Side-chain changes in a nanobody designed against Immunity protein 10

The target is Immunity protein 10 from Spirosomataceae, possibly a single domain of it.

Target sequence: MKFSASAVNISKDENDILMIGFLEDENYDNYVVIQFSNDFEEQDKSFNWSKYYLELSKLGGCYSCIDTIILTKKHFEISLNDYGKKVLNYDKISISYDISLEEFTKLQKYINIIFKDEEKIVLKSL

Starting nanobody, numbered sequentially along the chain: QVQLQESGGGLVQPGGSLRLSCAASGTTVSRFIMGWYRQAPGKERELVASIFGSGSTNYAESVEGRFTISRDNVKNTLYLQMNSLKPEDTAMYYCRDWFYSSWGQGTQVTVSS

Computed backbone of the complex, before any changes:
């Protein structure tokens, strides 16, 4: 999956759900969303909130299915792990965008929060 | 461009039920990330429920177990089933696409004895 995003949304809702989304255009043929529930309530939810959900438009989604992320000011690349490749029948997602420095800083912040327990994130500049 | 039209609001007693509708035109919303929002007088708009293109759903804690978001792809319509309504559910209700920030005129829900 490869597209240029015309809309990007990086937000946290009132339920502390972090969401990062990239949309090609109004047709919704191609979009990518990463969702993370940052639940600080005790017990079993701490095991569940450490998982993120990846949705690839009409292909569906999977939990904890990302191997590697490459992030730059203009490009976002996701490589799926073996589980994700099997579930989604894709290896790699590549997104290009034109976002402000403020939006990019927020994107980096949220990526670091969502994947704080995973050492597979590759952040590249430029 | 997608146009969204809310309907189904009204006056209802506490404990009652309503079903809100959001009719979409211009394109199919079956893959859209859609949400219901509400705004009470003097308050900010808040997310009530959302539905992903996959069918996965999320709810605000204040409505979980009472409200159900759903989608009819044949009618190109988003629904919010509201059960066990409380006076604090009184608000203007809006449907919205998560990526684009277009708001409709909304539909009023008033819960009063």

All structures and binding effects here are predicted by computation, and none is an experimental result.

The first step is W98M in CDR3, and computed binding goes down. The tryptophan rests against N9, M19 and G21 on the target's strands, and its backbone hydrogen bonds to N9. With methionine, the nanobody has no reliable placement. A thin, flexible chain probably cannot cover this surface as a broad ring does, so the starting design remains the template, the best design so far.

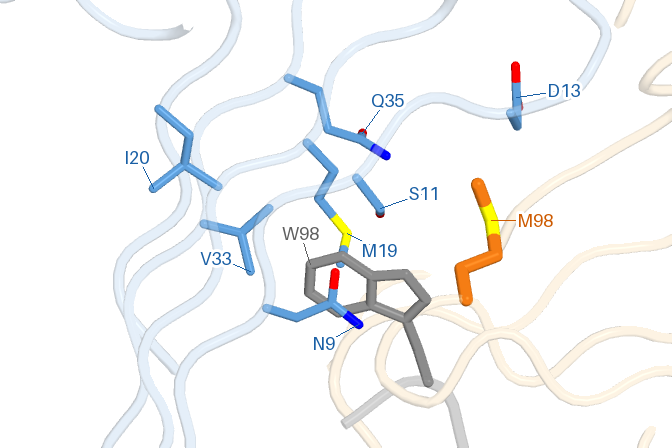
W98M near target N9, M19 and I20, with the old side chain gray, the new one orange and target residues blue. In every panel, a dashed line is a polar contact in that particular model; the discussion ignores those that don't recur across predictions.

Next door in CDR3, D97N is predicted to destabilize the complex and is dropped. The aspartate both hydrogen bonds to target Y28 and lies against it, while the asparagine variant's pose is uncertain. The two residues are nearly the same size, which suggests that the charge, or the stronger hydrogen bond acceptor it provides, matters here.

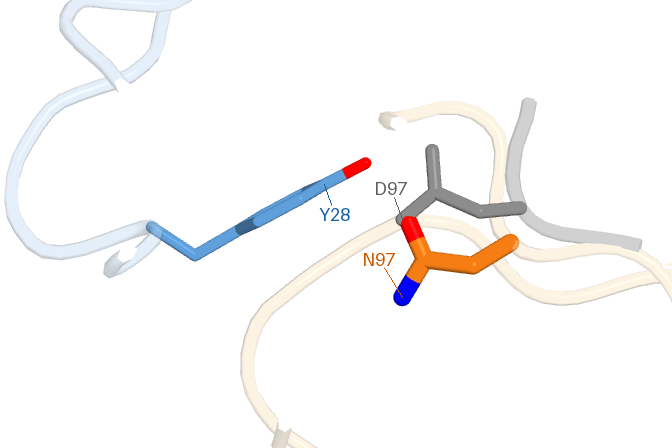
D97N, overlaid on the earlier pose, beside target Y28.

With T28S in CDR1, computed binding goes up. Neither threonine nor serine makes a lasting contact with the target, and elsewhere binder Y100 even loses its hydrogen bond to the backbone of target E26. The contacts do not explain the gain. S28 becomes part of the template.

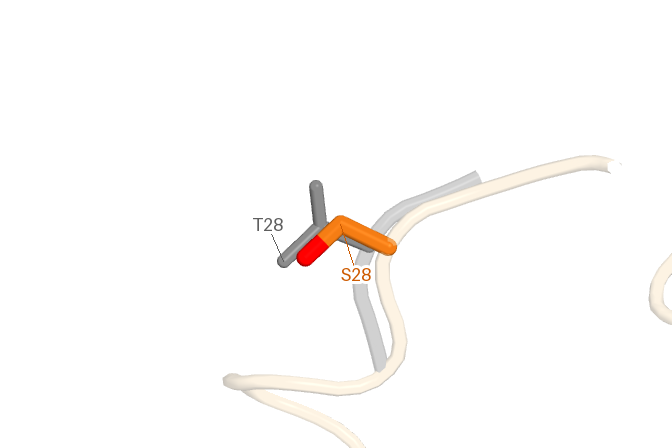
T28S, with no target residue close enough to draw.

F52P in CDR2 is computed to be strongly unfavorable. The phenylalanine spreads over target M19, V33, Y53 and E55, and with proline no dependable binding arrangement emerges. Proline removes the aromatic surface and also restricts the backbone just ahead of binder G53 and S54, so both packing and loop shape may suffer. F52 stays.

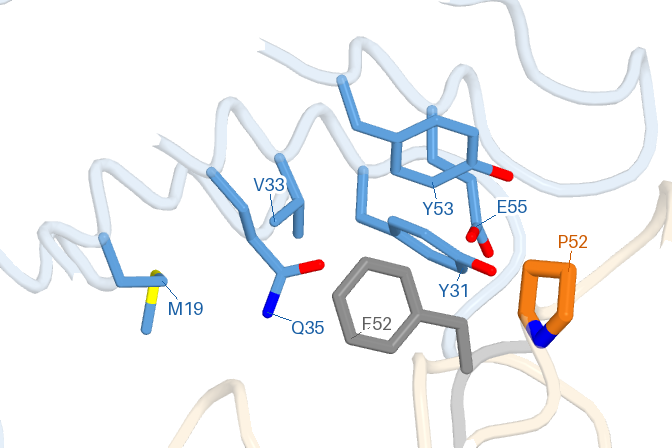
F52P among target M19, V33, Y53 and E55.

The pair I33A+G53S sends computed binding sharply down. In the template, I33 of CDR1 sits against target Y31 and V33, and the backbone of G53 in CDR2 hydrogen bonds to target Y31 and E55. The variant cannot be placed with confidence and is discarded. Alanine may leave a gap and serine may crowd a close approach, but this step cannot separate the two.

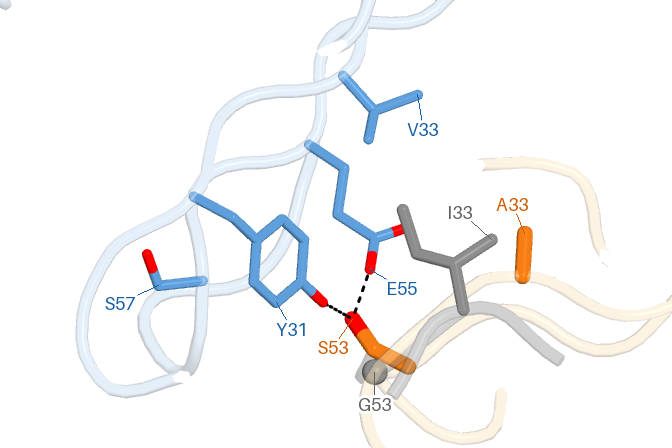
I33A+G53S near target Y31, V33 and E55.

R31L in CDR1 is predicted to destabilize the complex greatly. The arginine forms a salt bridge with target D29 and a hydrogen bond to the backbone of target N27. A leucine side chain can supply neither, and the pose becomes unreliable. This acidic loop seems to call for a positive partner, and the template keeps its arginine.

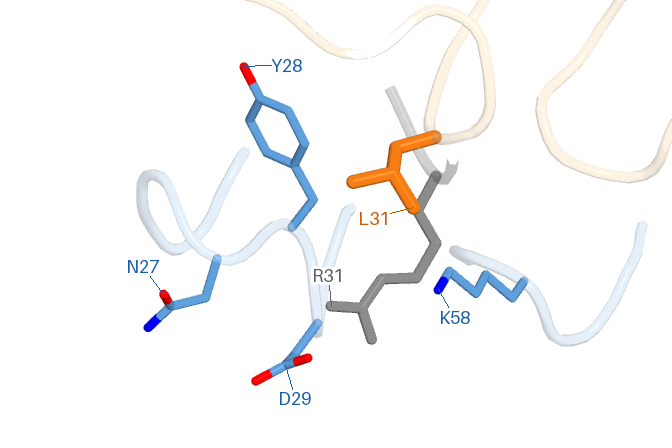
R31L beside target N27, Y28 and D29.

Back in CDR3, F99H brings a large fall in computed binding. The phenylalanine is surrounded by target N9, G21, F22, L23, Y28, Y31 and V33, a largely nonpolar setting. Histidine gives no trustworthy pose and is not kept. Its ring is smaller and more polar, and burying its nitrogens without hydrogen bond partners would be costly.

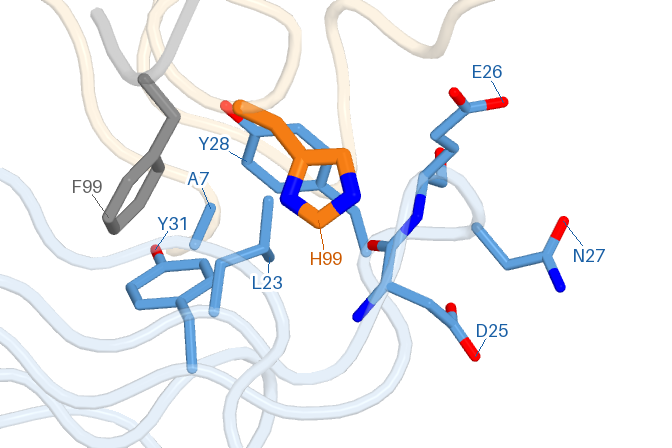
F99H, overlaid on the earlier pose, near target L23, Y28 and Y31.

I33G is also computed to be highly unfavorable, leaving the template as it is. Glycine removes the whole side chain that meets target Y31 and V33, and the nanobody's position becomes uncertain. Because this change comes alone, it shows that position 33 matters in its own right, presumably through hydrophobic packing, backbone stiffness or both.

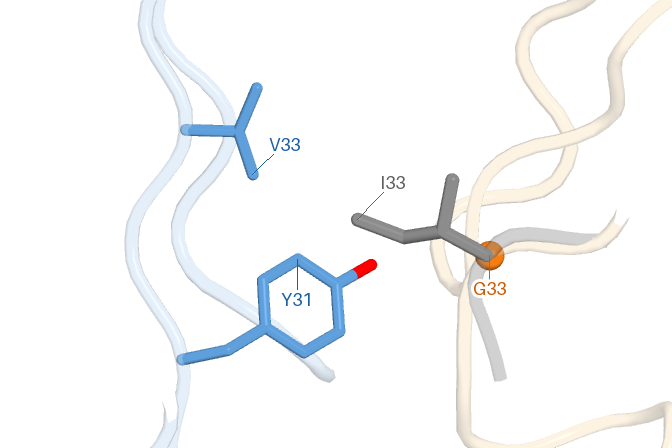
I33G, overlaid on the earlier pose, next to target Y31 and V33.

For F32Y+S56D, computed binding goes down. F32 in CDR1 leans on target Y28, and S56 in CDR2 hydrogen bonds to target Y53. The variant has no convincing pose, so neither change is kept. The added hydroxyl might fit poorly, or the aspartate might be repelled by nearby target E55, but the blame cannot be assigned.

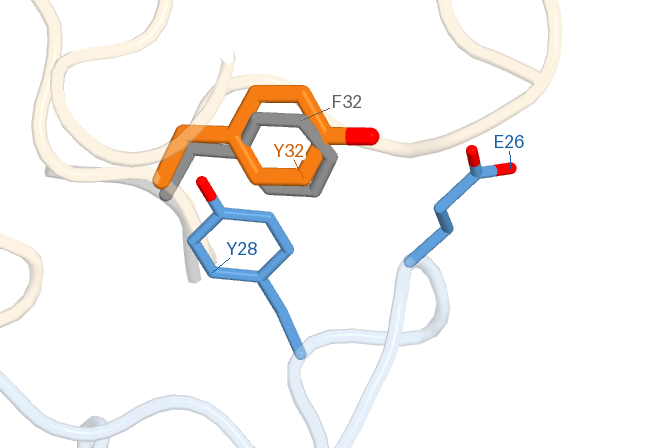
F32Y near target E26 and Y28.

R31M+D97I is predicted to destabilize the complex severely and is set aside. Two charged residues become hydrophobic, giving up the groups that bond to target N27 and D29 from position 31 and to target Y28 from position 97. No clear binding mode remains. The result agrees with the single changes at both positions, though each one's share is unknown.

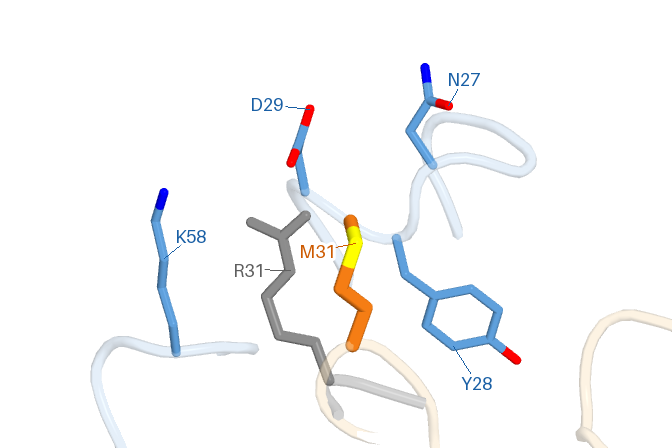
R31M, overlaid on the earlier pose, near target N27 and D29.

S56F in CDR2 is predicted to stabilize the complex. The serine's hydrogen bond to target Y53 gives way to a ring lying against both Y53 and Q35, and binder F99 gains a contact with target A7. Covering the tyrosine is apparently worth more than a small polar contact that water could also provide. F56 joins the template.

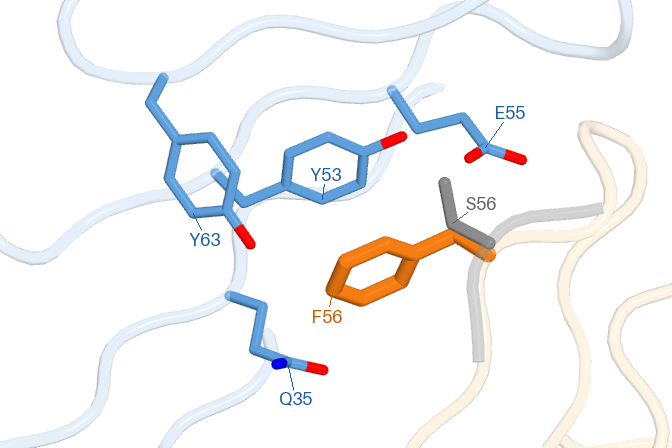
S56F beside target Q35 and Y53.

Computed binding drops steeply with F32W+G53K, and the template is unchanged. Both side chains grow, one where F32 meets target Y28 and the other where the G53 backbone bonds to target Y31 and E55. The resulting pose is too uncertain to read. Crowding is plausible, especially for lysine in place of glycine, although neither change is tested alone.

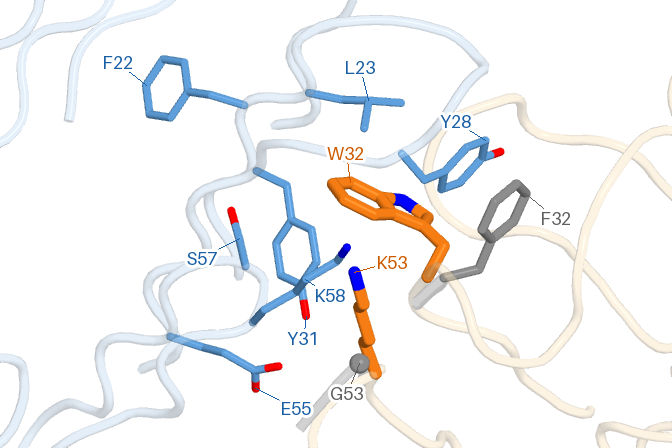
F32W+G53K near target Y28, Y31 and E55.

The CDR1 pair R31K+F32R is computed to be favorable. In the current template, R31 forms its salt bridge with target D29 and touches target K58, and lysine preserves both interactions. R32 still lies against target Y28, as the phenylalanine did, and adds a hydrogen bond to the backbone of target E26. A long chain with a positive tip plausibly suits a loop that mixes tyrosine with acidic residues. The credit belongs to the pair, and both changes are carried forward.

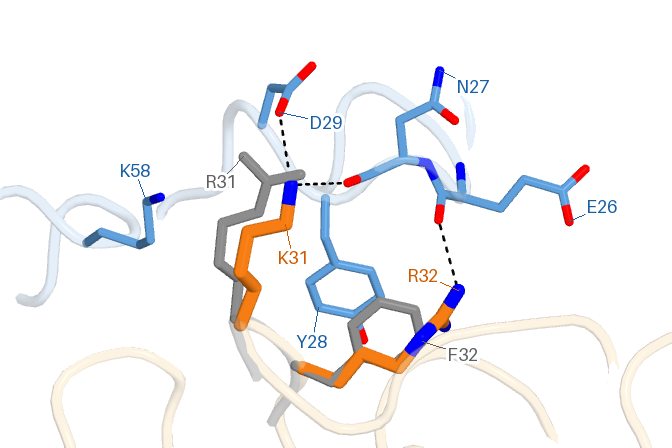
R31K+F32R near target E26, Y28, D29 and K58.

F56S restores the original residue, and computed binding goes down. Where the phenylalanine rests on target Y53, serine only grazes Y53 and E55. Binder framework residue E46 picks up a contact with target E14, but two acids make poor partners. F56 is retained, having now outperformed serine in two backgrounds.

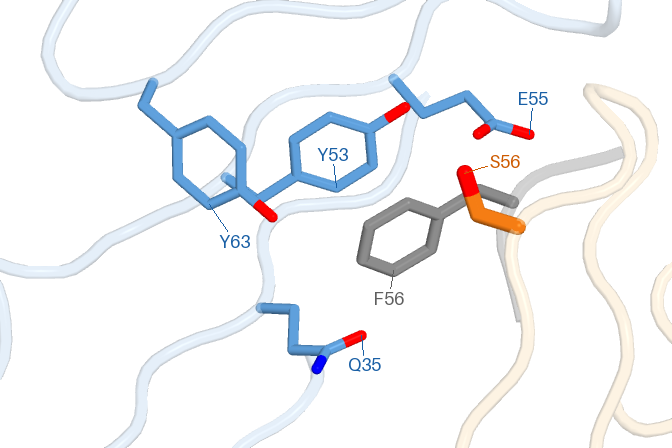
F56S near target Y53 and E55.

With F52Y, computed binding is essentially unchanged. Tyrosine keeps the contacts with target V33, Y53 and E55, loses the one with M19 and hydrogen bonds to Q35. Elsewhere, binder E46 touches target E14 and binder Y100 touches target E26. The gains and losses may simply cancel. Either ring seems acceptable here, and the template keeps F52.

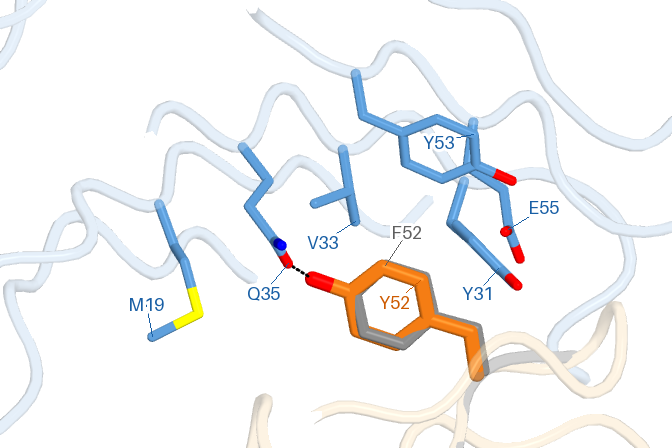
F52Y among target M19, V33, Q35 and Y53.

G53S+Y100L is computed to be unfavorable and is not adopted. S53 preserves the backbone hydrogen bonds to target Y31 and E55 and also presses against Y31, while binder S54 gains a hydrogen bond to target Y53. In CDR3, Y100 lies on target A7 and L23, but leucine leaves these for target E26. Since serine can evidently be accommodated, the lost aromatic packing is the likelier cause, though the pair cannot prove it.

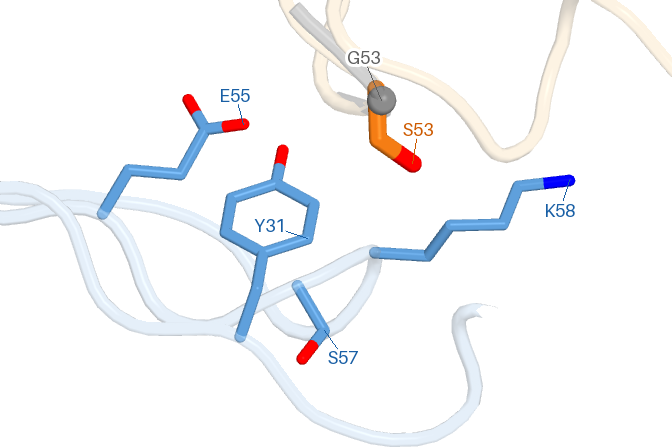
G53S near target Y31 and E55.

I33L+S54D is predicted to destabilize the complex substantially, so both changes are dropped. I33 sits against target Y31, whereas leucine only brushes target M19, Y28 and V33. S54 in CDR2 bonds to target E55 through both backbone and side chain, and aspartate replaces those bonds with a nearby like charge. Binder F52 also loses target M19 and Y53, although binder W98 gains target I20. Repulsion and a poorer fit could both contribute.

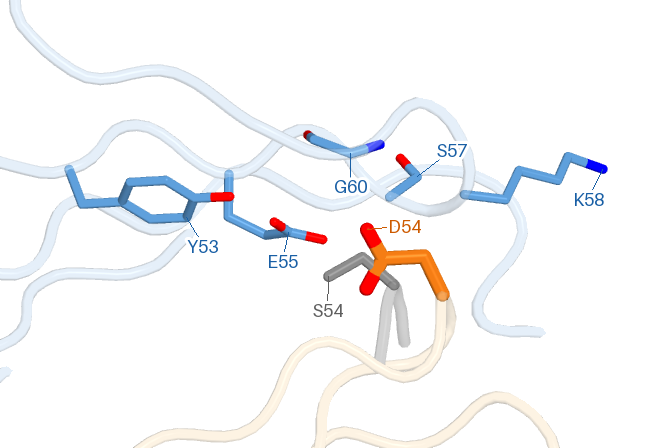
S54D near target Y53, E55 and S57.

With I33D+F99Y, computed binding goes far down, and no credible pose is found. Aspartate puts a charge where I33 meets the ring of target Y31. Tyrosine adds a hydroxyl where F99 is enclosed by target A7, N9, G21, F22, L23, Y28 and Y31. Either polar group could be hard to bury, and neither change is kept.

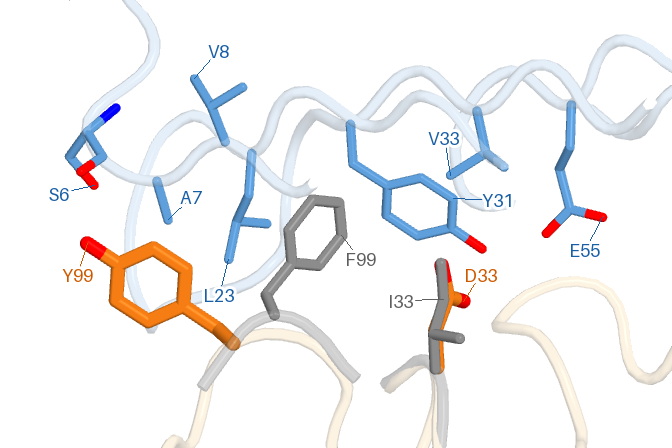
I33D+F99Y, overlaid on the earlier pose, near target A7, L23, Y31 and V33.

The best design overall carries T28S+R31K+F32R+S56F. Its predicted binding is far better than that of the starting nanobody, and its modelled interface is moderately confident.

Final sequence: QVQLQESGGGLVQPGGSLRLSCAASGTSVSKRIMGWYRQAPGKERELVASIFGSGFTNYAESVEGRFTISRDNVKNTLYLQMNSLKPEDTAMYYCRDWFYSSWGQGTQVTVSS

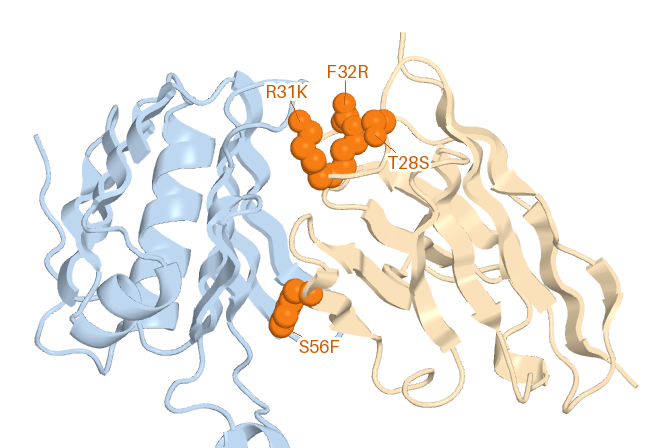
The final complex, with the target pale blue, the binder pale orange and the side chains that differ from the start as orange spheres.

On this target's strands, the predictions favor broad, largely nonpolar side chains. Binder W98 covers target N9, M19 and G21, F99 fills the site around target F22, L23, Y28 and Y31, and I33 meets target Y31. Position 52 takes phenylalanine or tyrosine, and position 56 does better with phenylalanine against target Y53 than with serine. Y100 over target A7 and L23 also looks worth keeping, though it is changed only in a pair.

At the target loop from E26 to D29, the predictions favor charged partners: a positive residue at binder 31 for D29, arginine at 32 as tested alongside K31, and aspartate at 97 for Y28. Near target E55, they favor keeping the small, hydrogen bonding G53 and S54. Serine at binder 28 is preferred for reasons the contacts do not reveal.

The changes to avoid, by these predictions, are stripping the charge from binder 31 or 97, removing the side chain at 33, putting proline at 52, and trading the rings at 98 or 99 for thinner or more polar groups. Acids near target E55 and a bulky residue at binder 53 also look risky, although that evidence comes only from paired changes.